# Side-chain swaps in a minibinder against a TetR-family regulator

## The starting design

The starting design was a 64-residue minibinder set against a TetR-family transcriptional regulator from Hyphomicrobiales. All structures and binding effects were computational predictions, with no experimental measurements behind them.

Target: MATDQEKQQVVEALMALAGERPWDRITLPEIAARAGIGLAELRGLFSGRIAILEAFAASIDAKVIEGADPQMAGEPGRDRLFDVVMRRLDLLAPYKAGIAGLARAARGDPGLALHLARIGLVSQHWMLAAAGIENTSTLGRLKAKGLGLAYADVLKVWLDEDDPGLPRTMKALDRSLERGEKAIDKLERACARVAPFVRACRPGKRPQSEPDAGPQVDAA

Starting binder: SLREYFKHLSKEELEALFFAFIETGNKEGAKLIVEEYKKKIEDDDDDDDDNEFLLKIFKAYLSL

Computed backbone of the complex, before any changes:
């Protein structure tokens, strides 16, 4: 039996239990039993419940990336990102009860909320990458934070929507991505206006030396 | 004081300086920028959702 298959069985077990029971009552022995493995085996696969959630998010992110539509490559970045996020929500649909359970638990557990936010941020970087959007520069990291805020708002709508076509969710996502794009565009224009005077606003990473002799102003 | 200097800057200048401070790892300066940016948004009758969302992004960036 392959280790990857066992890990997926554990992920499935935790997500099912999260939809059936309060988070603070889900124990490691219970997860192992539900997954059909021994507790010692579970320890060999994961360090705990948060590690299983990380694996869940990673497995979903990988499926989103694998499902990328090559015909979207010529579309605007916002449209590519919309496609990526909607595909992620489709892949999450079988786990909706578990995700709702986690959301309920996080309202009363700041530690869990922080863990979920950090897991979510990693996923936002991967969704930007799946959409072909740069996300490692300072601006890119700000884009990831913006997507995380947008995704959190959209997820609330998604959790309350019963229509399988997701019309309310799609509308919320479209509005959130438009707002995020406008905010980032405004920041880019502001940086462009002061770029000769503020080094941090120049595009891309700095090489060891600069070929251009434009004016420079260090803000720090 | 740094706070007094920031009071004279435009919203766009504060946005650009936020970049400069986070690029150089100066979280304390970046926090002061966010405080002043928030005040300018609250005082400006013609501000829109874009500035408020950008403020949320800045705050989220600094919380990590």
């Amino acid at each position: 039996m392959a280790t990857d298959q066992e890990k997926q069985q554990v992920v499935e077990a935790l997500m099912a239990l999260a939809g059936e029971r309060p988070w603070d009552r889900i124990t490691l022995p219970e997860i192992a039993a539900r997954a059909g493995i021994g507790l010692a085996e579970l320890r060999g696969l994961f360090s705990g419940r948060i590690a299983i959630l990380e694996a869940f998010a990673a497995s979903i992110d990988a499926k989103v990336i694998e499902g990328a539509d090559p015909q979207m490559a010529g579309e605007p970045g916002r449209d590519r990102l919309f496609d990526v996020v909607m595909r992620r929500l489709d892949l999450l649909a079988p786990y909706k009860a578990g995700i709702a359970g986690l959301a309920r638990a996080a309202r009363g557990d700041p530690g869990l909320a922080l863990h979920l936010a950090r897991i979510g941020l990693v996923s936002q970087h991967w969704m930007l990458a799946a959409a072909g959007i740069e996300n490692t520069s300072t601006l890119g990291r700000l884009k990831a934070k913006g997507l995380g805020l947008a995704y959190a708002d959209v997820l609330k709508v998604w959790l309350d929507e019963d229509d399988p076509g997701l019309p309310r969710t799609m509308k919320a996502l479209d509005r959130s991505l438009e707002r995020g794009e406008k905010a980032i565009d405004k920041l880019e224009r502001a940086c462009a206006r002061v770029a000769p005077f503020v080094r941090a606003c120049r595009p891309g990473k700095r090489p060891q030396s600069e070929p251009d002799a434009g004016p420079q102003v260090d803000a720090a | 004081s740094l706070r007094e200097y920031f009071k004279h800057l435009s919203k766009e200048e504060l946005e650009a300086l936020f970049f400069a401070f986070i690029e150089t790892g100066n979280k304390e300066g970046a926090k002061l920028i966010v405080e002043e940016y928030k005040k300018k948004i609250e005082d400006d009758d013609d501000d829109d959702d874009d500035n408020e969302f950008l403020l949320k992004i800045f705050k989220a960036y600094l919380s990590l």

The binder lay on a largely helical surface. From its second helix, F19 packed among target L139, L142, L187 and their neighbors, and E23 hydrogen-bonded to target T138. From its fourth helix, F53 covered target G146 and G180, L54 met target A183 and L187, and Y61 hydrogen-bonded to target R141. Binder D48, in a loop, formed a salt bridge with target K186.

## A to L at position 60, Y to E at position 61

For the binder in complex with the target, this pair of swaps was predicted to enhance affinity greatly. Binder A60 had touched target K145, and the longer leucine also reached L149. Binder E61 gave up the tyrosine's hydrogen bond to target R141 but stayed against L142 and formed a salt bridge with K145. Added nonpolar contact and charge pairing may both have helped. The mutant became the current lead.

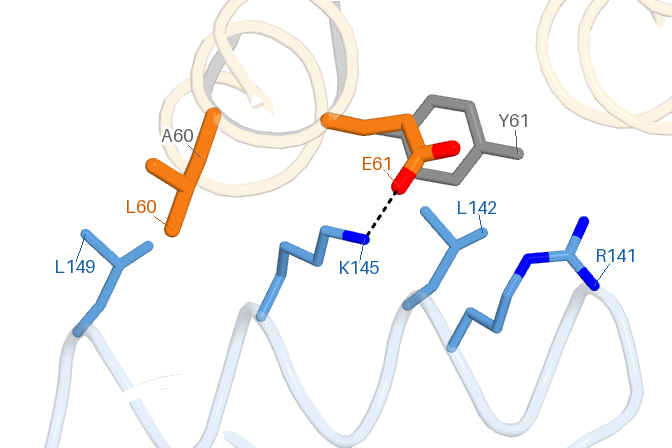
Binder positions 60 (A to L) and 61 (Y to E) beside target R141, L142, K145 and L149, with old side chains gray, new ones orange and target residues blue. In every panel, a dashed line is a polar contact in that particular model; some don't hold up in repeat predictions, and the text doesn't count them.

## F to P at position 19, D to E at position 50

Following these swaps, the target was expected to be bound better than by the current lead. In the binder's second helix, P19 kept target L139 and A200 but covered less than the phenylalanine had. Binder E50 added target A183 to its contact with K182, while binder E15 gained a salt bridge to K186 and A16 met A190. The smaller residue at 19 may have let the helix settle closer, although neither swap was tested alone. Both were carried forward.

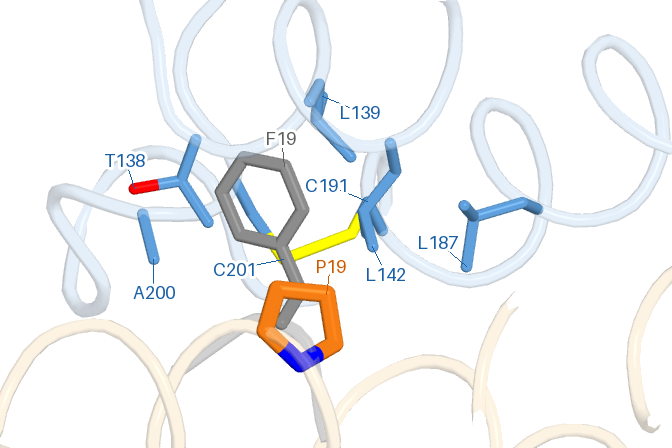
F to P at binder position 19, among target L139, L142, L187, C191 and A200.

## E to S at position 12, E to I at position 15, A to I at position 20

In this mutant, the modelled bond with the target was stronger than in the current lead. Binder I15 traded the glutamate's salt bridge for packing across target K186, L187 and A190, and binder D48 paired with K186 instead. Binder I20 rested on target V198, which alanine had only grazed, while S12 remained peripheral. The isoleucines plausibly suited this mostly nonpolar stretch. All three swaps entered the current lead.

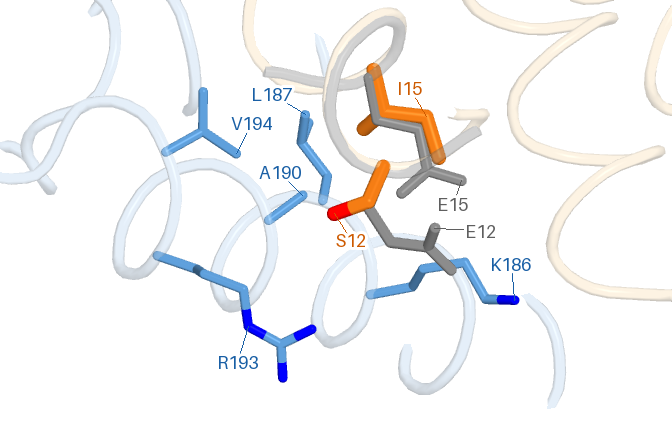
E to I at binder position 15 and E to S at position 12, near target K186, L187, A190 and V194.

## E to W at position 23, D to E at position 48

This pair was predicted to reduce affinity sharply. Binder E23 had hydrogen-bonded to target T138 and formed a salt bridge with R199. The binder now adopted a different pose, with W23 against target I99, L116, L155 and nearby residues, and binder E48 held no lasting contact in place of the bridge to K186. Losing these polar anchors may have released the original pose. The mutant was set aside.

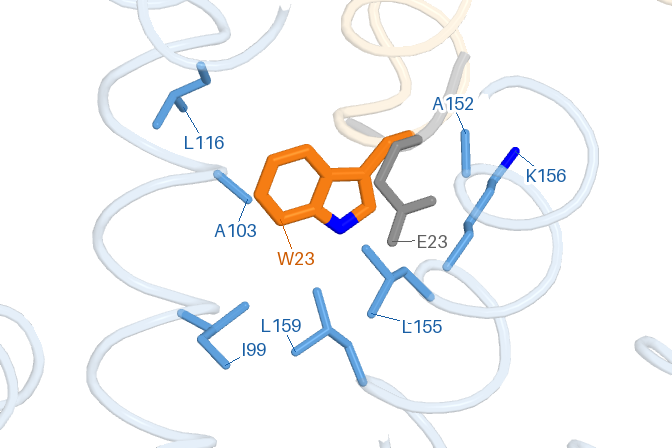
E to W at binder position 23, with the old binder laid onto the new pose near target I99, L116, L155 and L159.

## E to Y at position 23, D to W at position 48, K to N at position 56

With these swaps, the target was expected to be bound far worse than by the current lead. The binder could not be placed reliably, so its new contacts were unknown. Binder K56 had only brushed target L149, but aromatic residues at 23 and 48 could not reproduce the salt bridges to target R199 and K186, a likelier cause. None was kept.

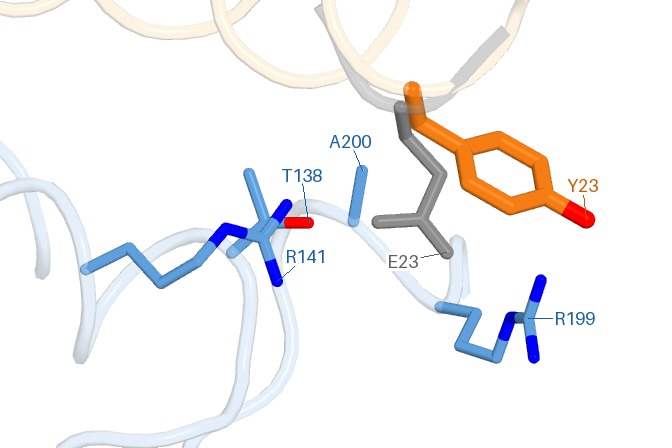
E to Y at binder position 23, with the mutant laid onto the earlier pose near target T138, R199 and A200.

## I to L at position 20, L to P at position 54

The computed bond with the target was much weaker than in the current lead. Binder L20 met target V198 as isoleucine had. Binder P54 kept target A183 but lost K186 and L187, and the salt bridge from binder D48 disappeared. Proline lacks a backbone amide hydrogen and may have distorted the fourth helix here, even though the current lead accommodated one at 19. Both swaps were dropped.

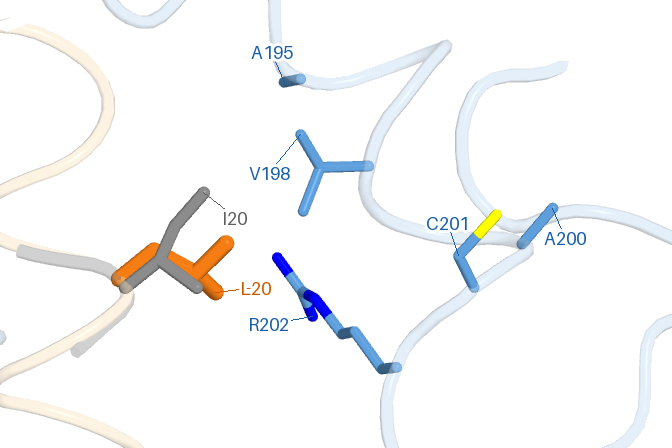
I to L at binder position 20, beside target A195, V198 and A200.

## E to T at position 13, A to S at position 16, F to A at position 53

Together, these swaps were predicted to reduce affinity. Binder F53 had spanned target G146, L149, R179, G180 and A183, whereas alanine reached only R179. The more polar binder S16 kept target A190 but lost C191 and V194, and position 13 stayed marginal. Thinner packing from both helices probably explained the decline, and the current lead stood.

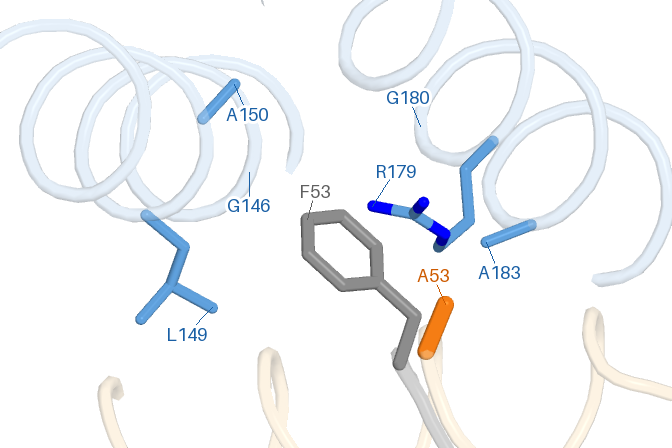
F to A at binder position 53, facing target G146, L149, R179, G180 and A183.

## P to I at position 19, F to S at position 58

Following these swaps, predicted binding was far worse than with the current lead, and no dependable pose emerged. Binder P19 had sat against target L139, L187 and A200, where a branched residue might fit differently. Binder F58 had only skimmed target L142 and L187, but its ring may have supported the binder's own fold. Neither swap was retained.

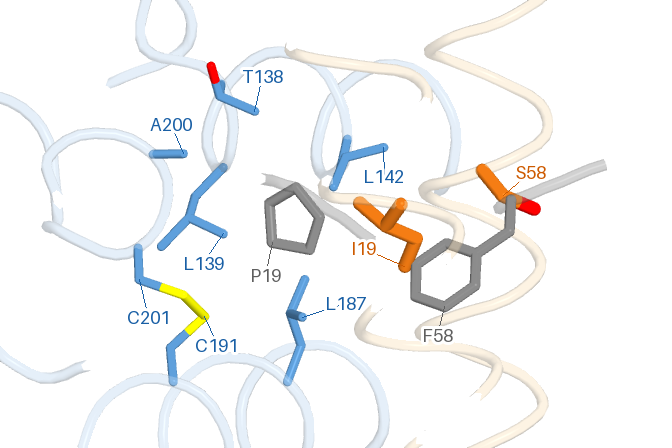
P to I at binder position 19 and F to S at position 58, with the mutant laid onto the earlier pose near target L139, L142, L187 and A200.

## I to V at position 22, F to W at position 58

In this mutant, the modelled bond was far weaker than in the current lead. Binder V22 sat more firmly on target T138 than isoleucine had, but W58 made no persistent target contact. Binder A16 lost target C191 and V194, and binder F18 lost L142. The larger ring may have disturbed the arrangement of the binder's helices. The mutant was not kept.

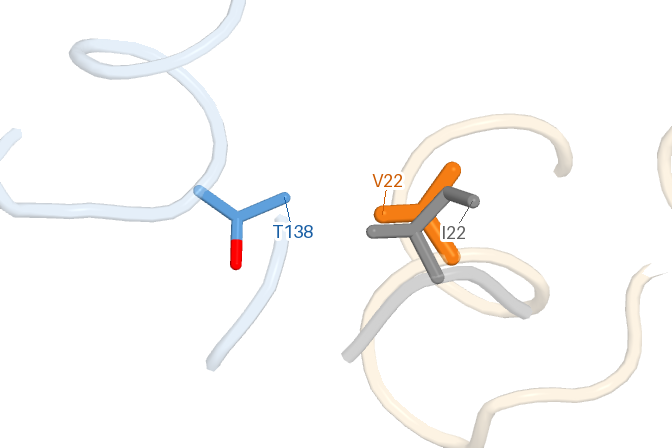
I to V at binder position 22, next to target T138.

## E to K at position 13, F to L at position 18

This pair was computed to reduce affinity. Binder F18 had packed against target L142, and the smaller leucine no longer held that contact. Binder K13 lost the glutamate's faint touch on target V194. Binder P19, I22 and F58 gained some packing, apparently too little to compensate, so the current lead remained.

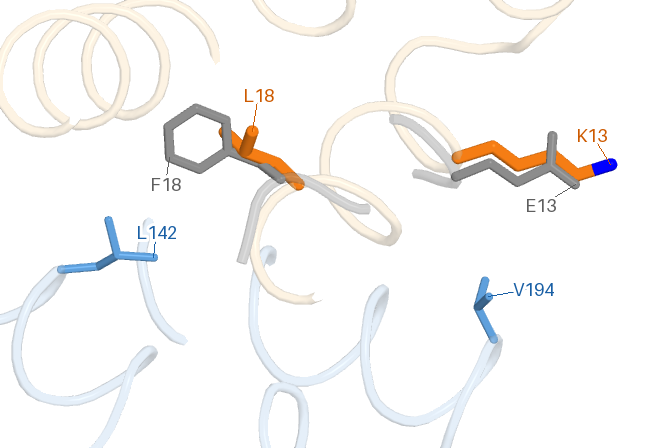
E to K at binder position 13 and F to L at position 18, with target L142 and V194.

## N to E at position 51, F to M at position 53, K to R at position 56

After these swaps, the target was expected to be bound about as well as by the current lead. Binder M53 kept target L149 and A183 but left G146, R179 and G180. Binder R56 packed on target L149 and formed a new salt bridge with D153, while E51 touched K186 as asparagine had. Gains and losses may have cancelled, and the swaps were not adopted.

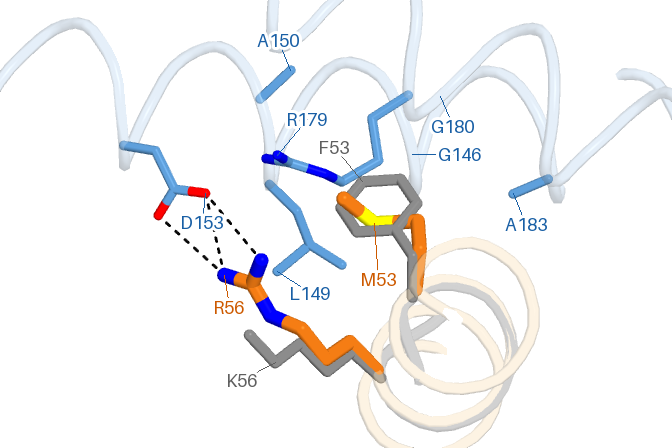
F to M at binder position 53 and K to R at position 56, near target G146, L149, D153 and A183.

## S to D at position 12, P to V at position 19, L to A at position 60

The predicted bond was weaker than in the current lead. Binder D12 gained a salt bridge with target R193, and V19 exchanged target L187 for C191 and C201. However, binder A16 lost its packing, A60 no longer reached target L149, and binder K56 came near the like-charged target R179. These costs seemingly outweighed the new bridge, and the mutant was discarded.

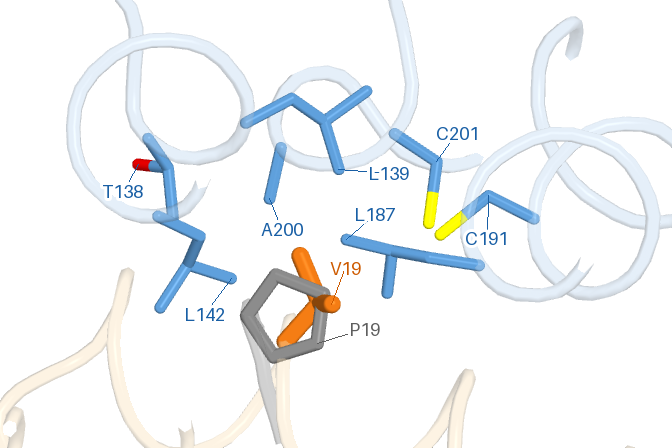
P to V at binder position 19, among target L139, L187, C191, A200 and C201.

## F to L at position 53, L to V at position 54, E to L at position 61

This combination was predicted to reduce affinity severely, and it yielded no trustworthy pose. All three swaps lay in the binder's fourth helix. They shrank the side chains covering target G146, G180, A183 and L187 and removed the charge paired with target K145. Any of these could have contributed, and none was carried forward.

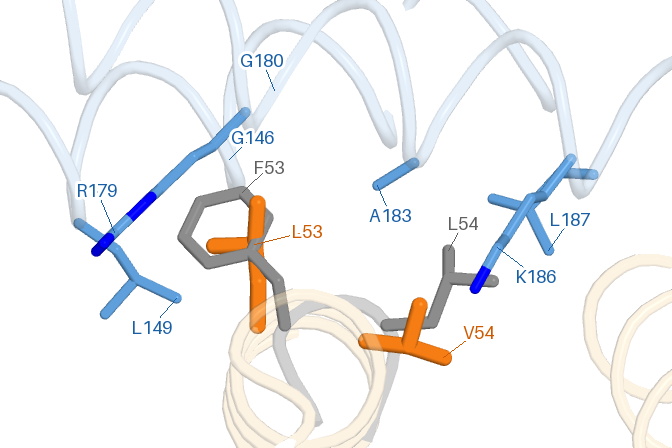
F to L at binder position 53 and L to V at position 54, near target G146, G180, A183 and L187.

## S to K at position 12, I to Y at position 15, E to Q at position 61

With these swaps, the target was expected to be bound much worse than by the current lead. None of the new residues kept a stable target contact, and binder E23 lost its bridge to target R199. Tyrosine may have been too bulky for the site of I15 on target K186, L187 and A190, and neutral Q61 could not form a salt bridge with target K145. The current lead was retained.

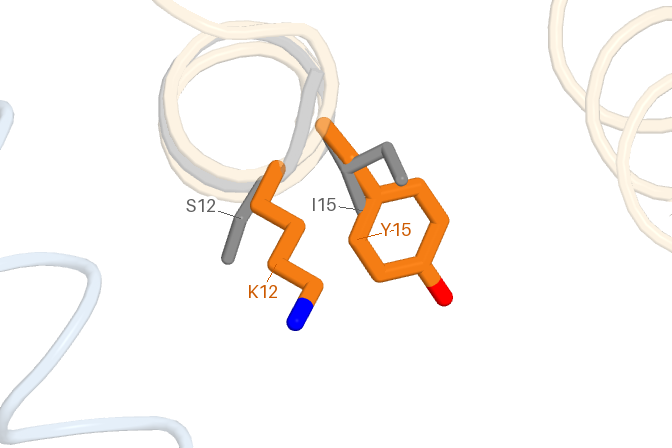
I to Y at binder position 15 and S to K at position 12, with the old binder laid onto the new pose and no target residue close enough to draw.

## E to S at position 50, I to Y at position 57, E to F at position 61

The computed bond was far weaker than in the current lead, and the binder's placement was uncertain. Binder I57 had fitted against target L142 and G146, where tyrosine may have lacked room. Serine at 50 was probably too short to span target K182, A183 and K186, and F61 offered no charge for target K145. The swaps were dropped.

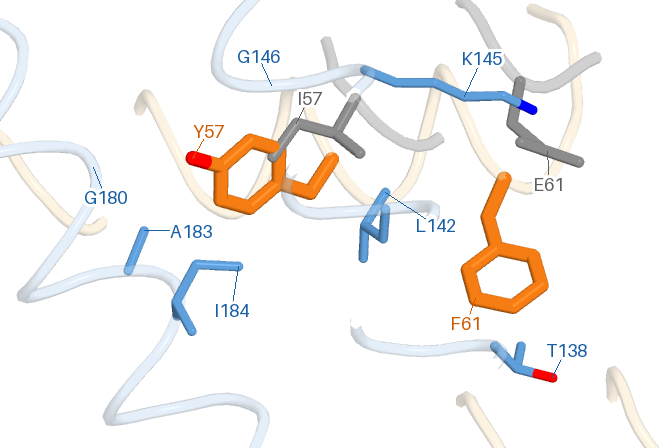
I to Y at binder position 57 and E to F at position 61, with target L142, K145 and G146.

## I to L at position 15, L to A at position 60

This pair was predicted to reduce affinity. Binder L15 kept target K186 and A190 but lost L187, suggesting that side-chain shape mattered. Binder A60 lost target L149 and only grazed K145, while binder E50 and N51 came away from target K186. Neither swap was kept.

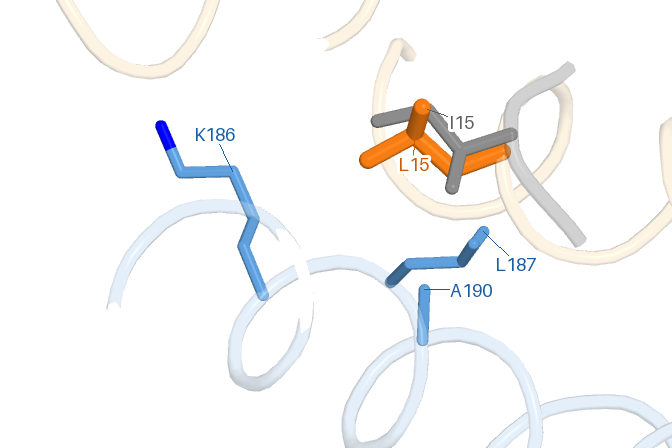
I to L at binder position 15, against target K186, L187 and A190.

## The final design

The best design overall was the third mutant, predicted to bind far better than the start and with a confidently modelled interface. It carried S12, I15, P19, I20, E50, L60 and E61.

Final binder: SLREYFKHLSKSELIALFPIFIETGNKEGAKLIVEEYKKKIEDDDDDDDENEFLLKIFKLELSL

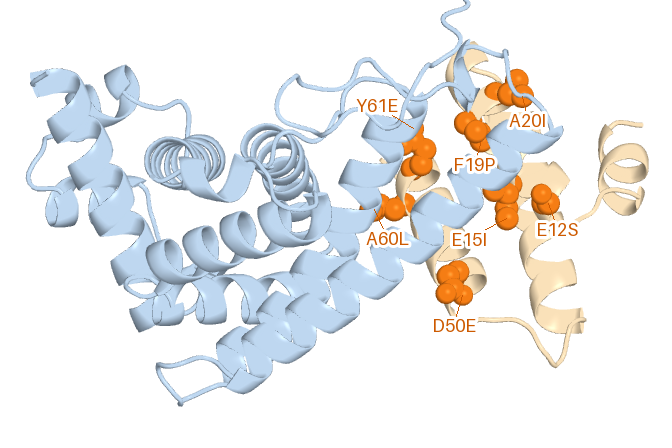
The final complex, with the target pale blue, the binder pale orange and side chains that differ from the start as orange spheres.

## What the target wants from a binder

Because swaps were always combined, preferences at single positions remained inferences. The predictions favored close nonpolar packing from two binder helices. In the second helix, that meant isoleucine at 15 on target L187 and A190, alanine at 16 against C191 and V194, phenylalanine at 18 on L142, compact proline at 19 by L139, and isoleucine at 20 on V198. In the fourth, it meant a large hydrophobic residue at 53 over target G146 and G180, leucine at 54 on A183 and L187, isoleucine at 57 on L142, and leucine at 60 reaching L149.

Around this packing, the predictions favored acidic binder residues facing basic target ones: E23 with R199, D48 with K186 and E61 with K145. They disfavored mutants that removed these charges, introduced aromatic bulk at 15 or 57, replaced F58, put proline at 54, or cut 53 or 60 back to alanine.